Nanobody substitutions against a DUF2267 domain-containing protein

The target, a DUF2267 domain-containing protein from Hyphomicrobiales: MDELVDRLVTTVGISREQAELALSNMLGFLKQAGPPDKVAELVERLPGAESVQTPRGGMGGMIGAMAAYNSLTSAGLDMGQIQGVARELIAYAKLHAGDELVNDVVASVPGLNQFA

The starting nanobody, numbered sequentially along the chain: QVQLVESGGGLVQSGDSLRLSCTASGRAISDLIMGWYRQAPGKRRELVADIYWNGNTGYADSVKGRFTISRDNTKDTVYLQMNSLKPEDTAVYYCNAFEVAGLRPYWGKGTQVTVSS

The two are predicted to dock like this:
């Protein structure tokens, strides 16, 4: 995950803190939105993804895509930067977990294919 | 282009139940994350419950075990069943829809729920 964070800083043009927040929220979103077995397999295949803390429930924590969006915009990311992180995460996932698993997860989440 | 209209709010006594409904128009909700938020006077709007297209749900700690969110995609409607209501549940309740494809939230105008002791 440090490799991906470094790439996000360079390619998307966001701070390291913003990149870490975005990855935490997007992994949390996938755990909610995607099929649990395939998302678990995906996280297992991604270097360091198991150690990423994904907040749930309560005030100020991420609980889904709406909460993730609000968290990222409050931290200063614009829509293009959020989309850039999503594209880079999917590309990184394909590199480390393979196209087939990632395509299955993408197909299970409405709207996610636009970032593949 | 999605309009959300809430109904079912009102004044009830502590311990009572209410069921809120939110009907969407303009598009189907089958691809949307639907949710309920609430805002009490002087407080920030907070998430109460949400429900994903795959049926997964989330609840705020303060409402777990008392509130149940559900959806009926054939009627483009989401429900919030609120049981064992407390004065602390008094708020304006807002329906929310989130479209992942466009990163776009939609909000209803809200419905008042008042719980007296």
């Amino acid at each position: 995950m440090d490799e991906l964070v470094d790439r996000l800083v360079t390619t998307v043009g966001i701070s390291r803190e913003q990149a870490e927040l975005a990855l935490s929220n997007m992994l949390g979103f996938l755990k909610q939105a995607g099929p649990p077995d395939k998302v678990a397999e995906l996280v297992e295949r991604l270097p360091g993804a198991e150690s990423v803390q994904t907040p749930r429930g309560g005030m100020g924590g991420m609980i889904g895509a709406m909460a993730a969006y609000n968290s990222l915009t409050s931290a200063g990311l614009d829509m293009g930067q959020i989309q850039g992180v999503a594209r880079e995460l999917i590309a990184y996932a394909k590199l480390h977990a393979g196209d087939e698993l990632v395509n299955d997860v993408v197909a299970s989440v409405p709207g996610l294919n636009q970032f593949a | 282009q999605v309009q959300l209209v809430e109904s079912g709010g009102g004044l009830v006594q502590s311990g009572d139940s209410l069921r809120l409904s939110c009907t969407a128009s303009g598009r189907a909700i089958s691809d949307l994350i639907m949710g309920w938020y609430r805002q009490a006077p002087g407080k920030r709007r907070e998430l109460v419950a949400d429900i994903y297209w795959n049926g997964n749900t989330g609840y705020a700690d303060s409402v777990k075990g008392r509130f149940t969110i559900s959806r009926d995609n054939t009627k483009d409607t989401v429900y919030l069943q609120m049981n064992s209501l407390k004065p602390e549940d008094t708020a304006v309740y807002y329906c929310n829809a989130f479209e992942v494809a466009g990163l776009r939230p939609y909000w209803g105008k809200g419905t008042q729920v008042t719980v007296s002791s």

All structures and binding effects here are computed predictions, not experimental measurements.

1. What does p.Asp31Asn do in the binder's CDR1? It is expected to make little difference. Aspartate and asparagine both rest against target Pro110, which suggests that this contact does not depend on the negative charge. The starting design remains the incumbent, the best design so far and the basis for the next round.

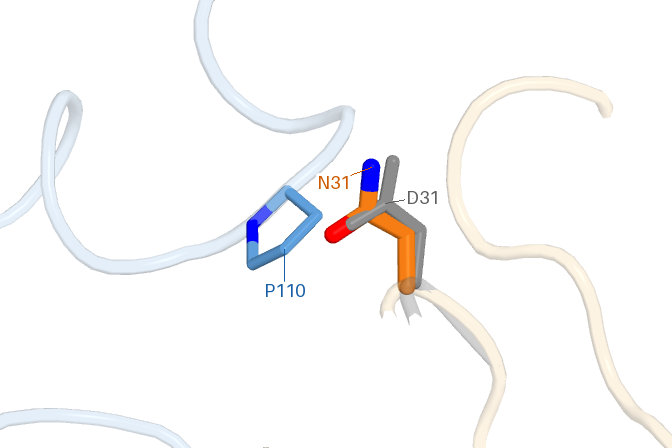
Close-up of p.Asp31Asn beside target Pro110, with the old side chain gray, the new one orange and target residues blue. Only one of the repeated predictions is pictured each time, with dashes for its possible hydrogen bonds; the description keeps to bonds found in a majority of the models.

2. How does p.Asp31Ser + p.Gly102Gln, spanning CDR1 and CDR3, compare? Predicted binding stays about level. The shorter Ser31 only grazes target Pro110, and Gln102 makes as little contact with target Met79 as glycine does. Binder Ile33 settles against target Phe29, while binder Ala101 loses its backbone hydrogen bond to target Gln114. Neither substitution is kept.

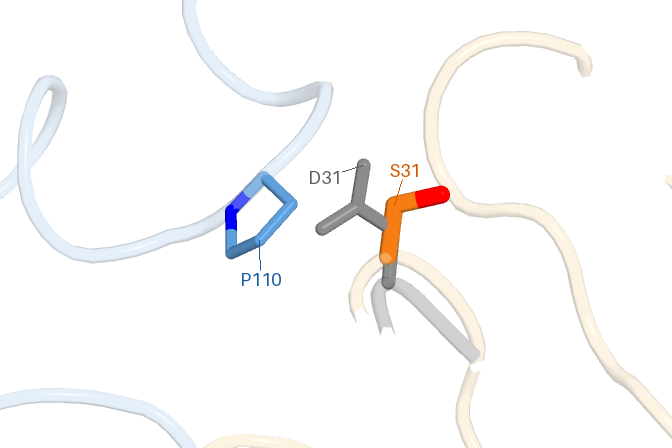
Close-up of p.Asp31Ser with target Pro110.

3. What happens with p.Asp50Tyr + p.Tyr52Glu + p.Thr57Pro in CDR2? The set is expected to hurt badly. In the incumbent, Tyr52 lies against target Phe29, Gln32 and Ala33 and hydrogen-bonds to the backbone of target Ile63 and Ala65, while Asp50 and Thr57 only brush the target. The variant cannot be placed reliably, so its contacts are unknown. A charge in place of the ring may be costly, but the added bulk at 50 or the rigid proline could also be responsible. The incumbent stays.

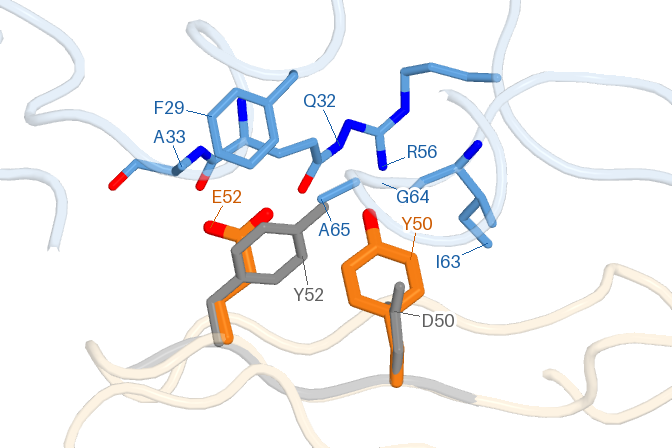
Close-up of p.Tyr52Glu and p.Asp50Tyr, laid onto the earlier design's pose, near target Phe29, Gln32, Ala33, Ile63, Gly64 and Ala65.

4. What comes of p.Ile33Phe + p.Asn54Lys, in CDR1 and CDR2? Together they are expected to help greatly. Ile33 only skims target Phe29 and Ala65, whereas the larger Phe33 sits against target Gly64, Ala65 and Met66, plausibly filling spare room on a nonpolar surface. At binder position 54, hydrogen bonding shifts from the backbone of target Gln32 and Ala33 to that of Ala33 and Gly34. Binder Asn96 also reaches target Met66. This round cannot divide the credit, and both substitutions enter the new incumbent.

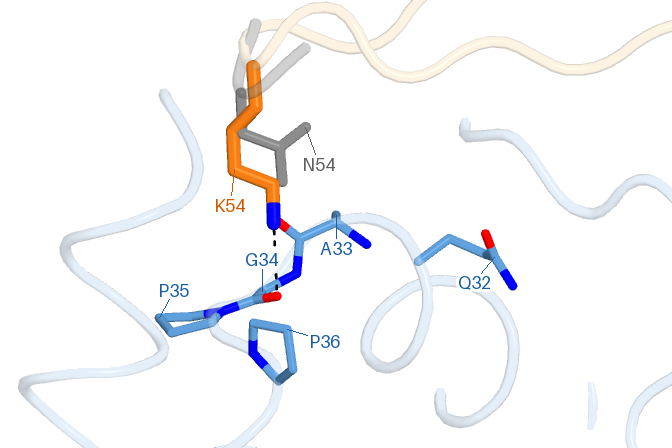
Close-up of p.Asn54Lys with target Gln32, Ala33 and Gly34.

5. What is the effect of p.Trp53His in CDR2? This substitution is expected to help. Trp53 leans on target Phe29, Val109 and Pro110. His53 retains Pro110, meets target Ala33 and hydrogen-bonds to the backbone of target Ala33 and Ser108. A compact ring with polar nitrogens seems well suited to these exposed backbone groups. Binder Phe33 also trades target Gly64 and Met66 for Phe29 and Pro110. His53 is carried forward.

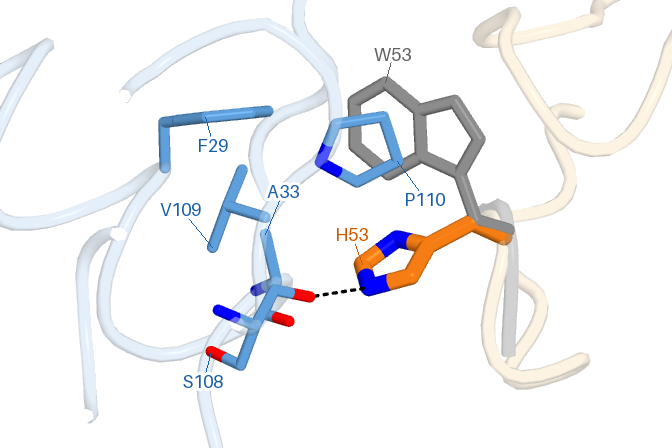
Close-up of p.Trp53His with target Phe29, Ala33, Ser108, Val109 and Pro110.

6. How does p.Tyr52Leu + p.Lys54Asn + p.Val100Leu, across CDR2 and CDR3, fare? The combination is expected to help. Val100 contacts only target Gly111, but the longer Leu100 also reaches target Phe29, Leu112 and Phe115, a hydrophobic cluster that fits its chemistry. Leu52 keeps target Gln32 and Ala33 while giving up tyrosine's other contacts, including hydrogen bonds to the backbone of target Ile63 and Gly64. Binder Asp50 now bonds to that Gly64 backbone, and the restored Asn54 again bonds to the backbone of target Gln32 and Ala33. Leu100 is a plausible source of the gain, though it is not isolated. The whole set joins the incumbent.

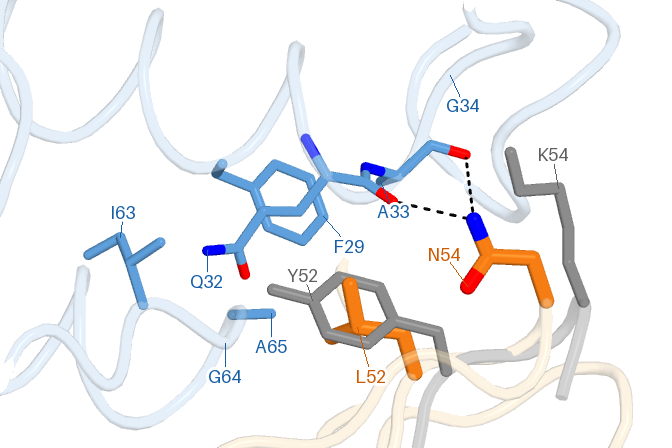
Close-up of p.Tyr52Leu and p.Lys54Asn with target Phe29, Gln32, Ala33, Gly34, Ile63 and Gly64.

7. What follows from p.Phe98Leu + p.Leu100Glu in CDR3? The pair is expected to hurt severely. Leu98 holds target Met66 and Tyr69 but loses phenylalanine's contact with Ala65. Glu100 leaves the hydrophobic cluster and only brushes target Pro110, Gly111 and Gln114, probably because a carboxylate is costly to bury. Binder Phe33 also loses target Phe29, and binder His53 loses target Ala33. Both substitutions are dropped.

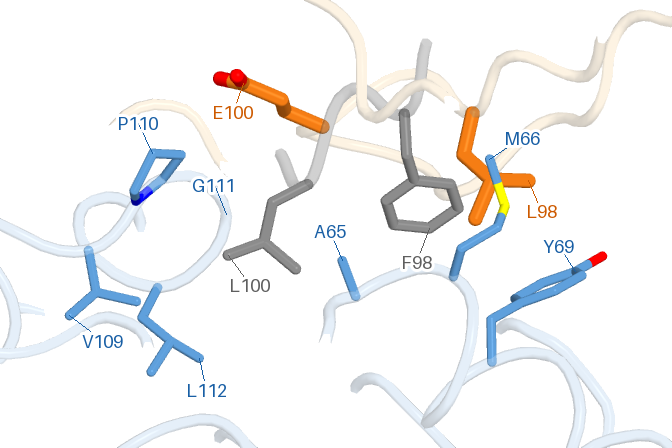
Close-up of p.Leu100Glu and p.Phe98Leu with target Ala65, Met66, Tyr69, Pro110, Gly111 and Leu112.

8. What does p.Phe33Val do in CDR1? It is expected to hurt a great deal. Phe33 lies against target Phe29 and Ala65, while valine only grazes Ala65. Binder Leu100 and Leu103 both lose target Phe115 as well, so the ring may support CDR3 packing besides making its own contacts. The incumbent keeps Phe33.

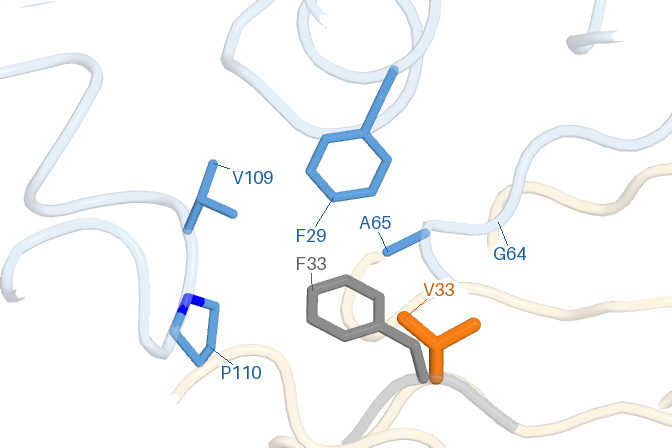
Close-up of p.Phe33Val with target Phe29 and Ala65.

9. And p.Phe98Leu on its own? Even alone, it is expected to hurt sharply. Leucine touches the same target residues as phenylalanine, Ala65, Met66 and Tyr69, so those contacts do not explain the drop. However, binder Leu100 loses target Phe29 and Phe115. The broad, flat ring may fit this helical surface better and hold the loop in position. Phe98 stays.

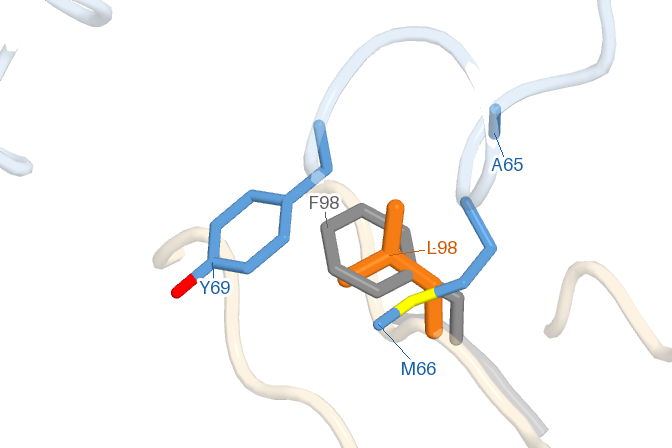
Close-up of p.Phe98Leu with target Ala65, Met66 and Tyr69.

10. Where does p.Phe33Ala + p.Tyr59His, in CDR1 and CDR2, lead? This pairing is expected to hurt. Ala33 gives up target Phe29 and Ala65 and finds no lasting partner. Tyr59 only skims target Met62, whereas His59 forms a hydrogen bond from its backbone to that of target Gly61. The new bond may offset some lost packing, but the effects cannot be separated. Neither is adopted.

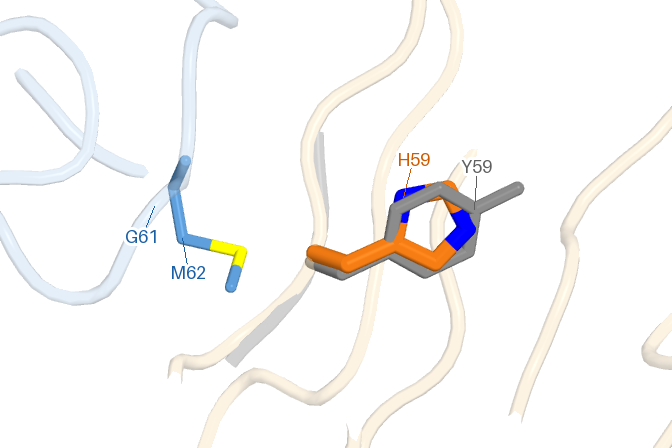
Close-up of p.Tyr59His with target Gly61 and Met62.

11. How does p.Leu100Tyr play out in CDR3? It is expected to hurt heavily. Tyrosine retains target Leu112 and Phe115 but loses leucine's contacts with Phe29 and Gly111, and binder Leu103 slips off target Phe115. The rigid ring and its hydroxyl probably fit the cluster less well than a branched aliphatic chain. Leu100 remains.

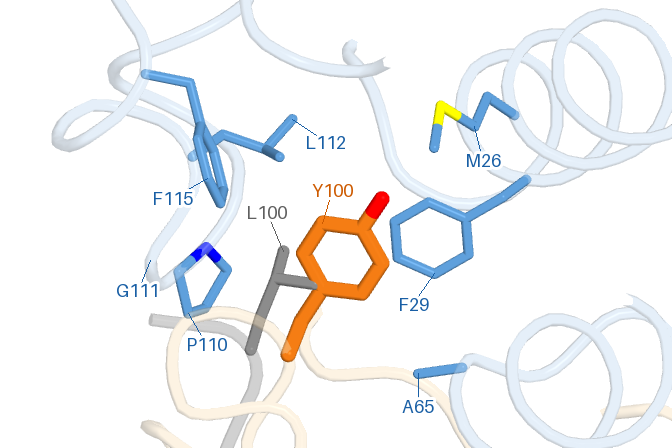
Close-up of p.Leu100Tyr with target Phe29, Gly111, Leu112 and Phe115.

12. What about p.Phe33Ile + p.Leu52Tyr + p.Pro105Ala, with a substitution in each CDR? The set is expected to hurt substantially. Locally little changes: Ile33 still meets target Phe29 and Ala65, Tyr52 adds target Phe29 to Gln32 and Ala33, and Ala105 touches target Met66 as proline does. The losses lie elsewhere. Binder Asp50 no longer bonds to the target Gly64 backbone, binder Asn96 leaves target Met66, and binder Leu100 leaves target Phe115. No one substitution can be blamed from this round, and the incumbent stands.

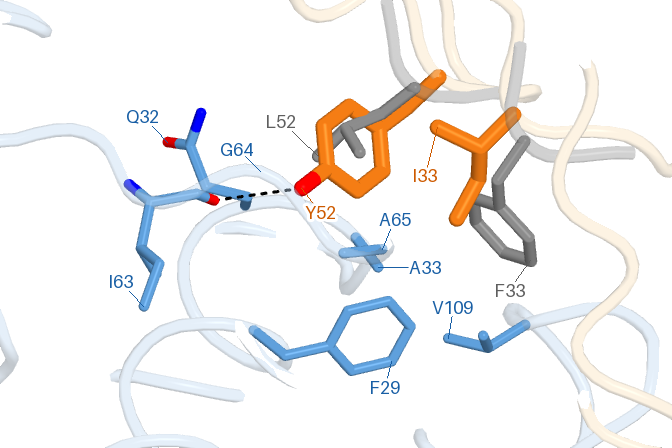
Close-up of p.Leu52Tyr and p.Phe33Ile with target Phe29, Gln32, Ala33 and Ala65.

13. What results from p.His53Thr + p.Leu103Ile + p.Pro105Trp, in CDR2 and CDR3? These are expected to hurt greatly. Thr53 keeps only target Pro110, losing histidine's hydrogen bonds to the backbone of target Ala33 and Ser108. Ile103, branched closer to the backbone than leucine, holds target Met79 and Gln83 but loses Tyr69, Ile82 and Phe115. Trp105 adds target Tyr69 to Met66, yet binder Phe98 loses Tyr69, perhaps through crowding. Any of these could contribute, and none is kept.

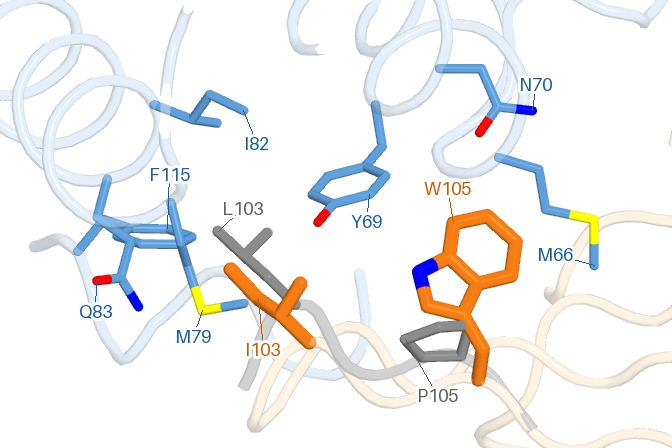
Close-up of p.Leu103Ile and p.Pro105Trp with target Met66, Tyr69, Met79, Ile82, Gln83 and Phe115.

14. What does p.Phe33Ile do by itself? This reversion is expected to hurt badly, enough that it could account for round 12. Isoleucine still reaches target Phe29 and Ala65, but binder Leu100 loses target Phe115 and binder Ala101 loses its packing against target Gln114. As with valine, a smaller side chain seems to leave CDR3 less well seated. Phe33 is retained.

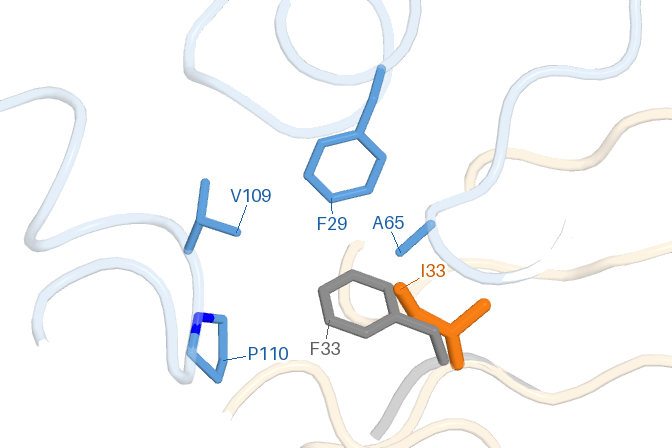
Close-up of p.Phe33Ile with target Phe29 and Ala65.

15. How does p.Leu52Pro + p.Asn56Asp in CDR2 compare? It is expected neither to help nor to hurt appreciably. Pro52 preserves leucine's contacts with target Gln32 and Ala33. Like Asn56, Asp56 hydrogen-bonds with target Gln32, though now through its own backbone, and it adds contact with target Met62. Binder Asp50 gains a bond to target Gln32, while binder His53 and Asn54 lose bonds to the target backbone there or at Ala33. Gains and losses appear to cancel, and the incumbent is unchanged.

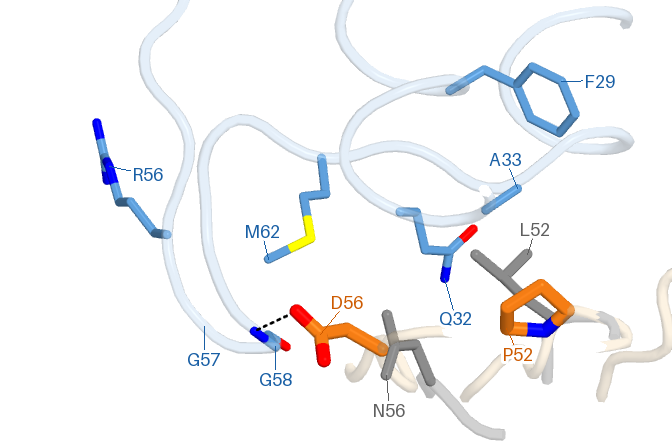
Close-up of p.Leu52Pro and p.Asn56Asp with target Gln32, Ala33 and Met62.

16. What is the effect of p.Ser30Gln + p.Tyr59Ile + p.Phe98Ala, across the CDRs? The combination is expected to hurt severely. Ser30 and Tyr59 only brush target Pro110 and Met62, respectively, and their replacements make no stable contact. Ala98 keeps target Met66 but loses Ala65 and Tyr69, and binder Leu100 again leaves target Phe115. Given round 9, the missing ring is the likeliest cause. The set is discarded.

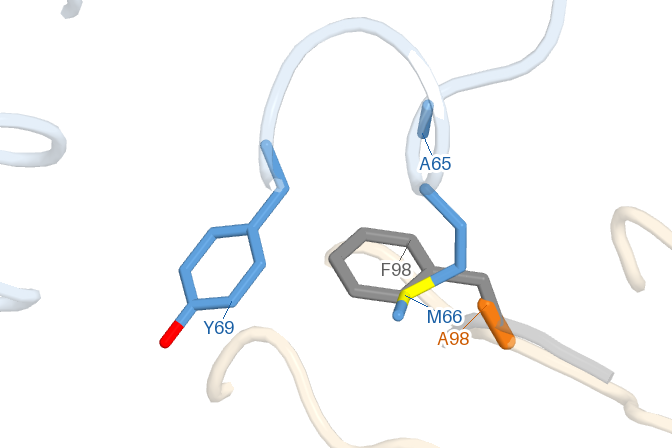
Close-up of p.Phe98Ala with target Ala65, Met66 and Tyr69.

The best design overall is the incumbent from round 6, which carries p.Ile33Phe + p.Tyr52Leu + p.Trp53His + p.Val100Leu. Its interface is modelled with confidence, and it is predicted to bind far better than the starting nanobody.

Its sequence: QVQLVESGGGLVQSGDSLRLSCTASGRAISDLFMGWYRQAPGKRRELVADILHNGNTGYADSVKGRFTISRDNTKDTVYLQMNSLKPEDTAVYYCNAFELAGLRPYWGKGTQVTVSS

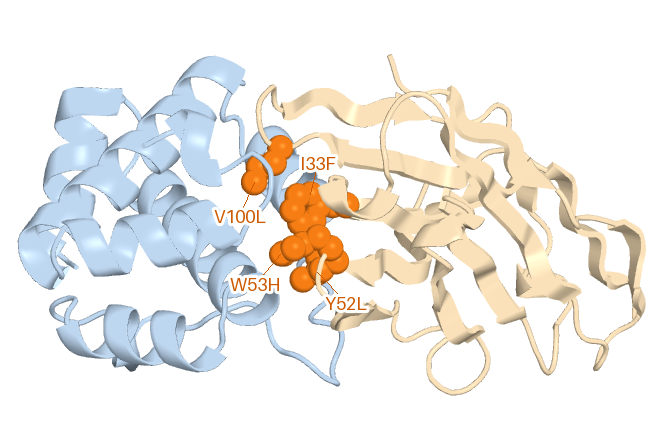
The whole final complex, with the target pale blue, the binder pale orange and side chains that differ from the start as orange spheres.

What does this target want from a binder? The predictions favor a closely fitted hydrophobic center. Binder positions 33 and 98 each call for phenylalanine, the former against target Phe29 and Ala65, the latter against target Ala65, Met66 and Tyr69. Leucine suits binder position 100, among target Phe29, Leu112 and Phe115. Binder Leu103 extends the packing to target Tyr69, Met79, Ile82 and Phe115, although it is never varied alone.

Beside that center, the predictions favor compact polar side chains that can bond to the target backbone, most clearly His53 with target Ala33 and Ser108. Binder Asp50, Asn54 and Asn56 make similar bonds in the best design. There seems to be latitude at binder positions 31 and 102, and for Pro52 paired with Asp56.

The predictions weigh against smaller aliphatic residues at 33 or 98, against tyrosine at 100 and probably against a negative charge there. Touching the same target residues is not enough: many of the poorer variants also loosen CDR3's hold on target Phe115, so that contact is worth checking after any substitution.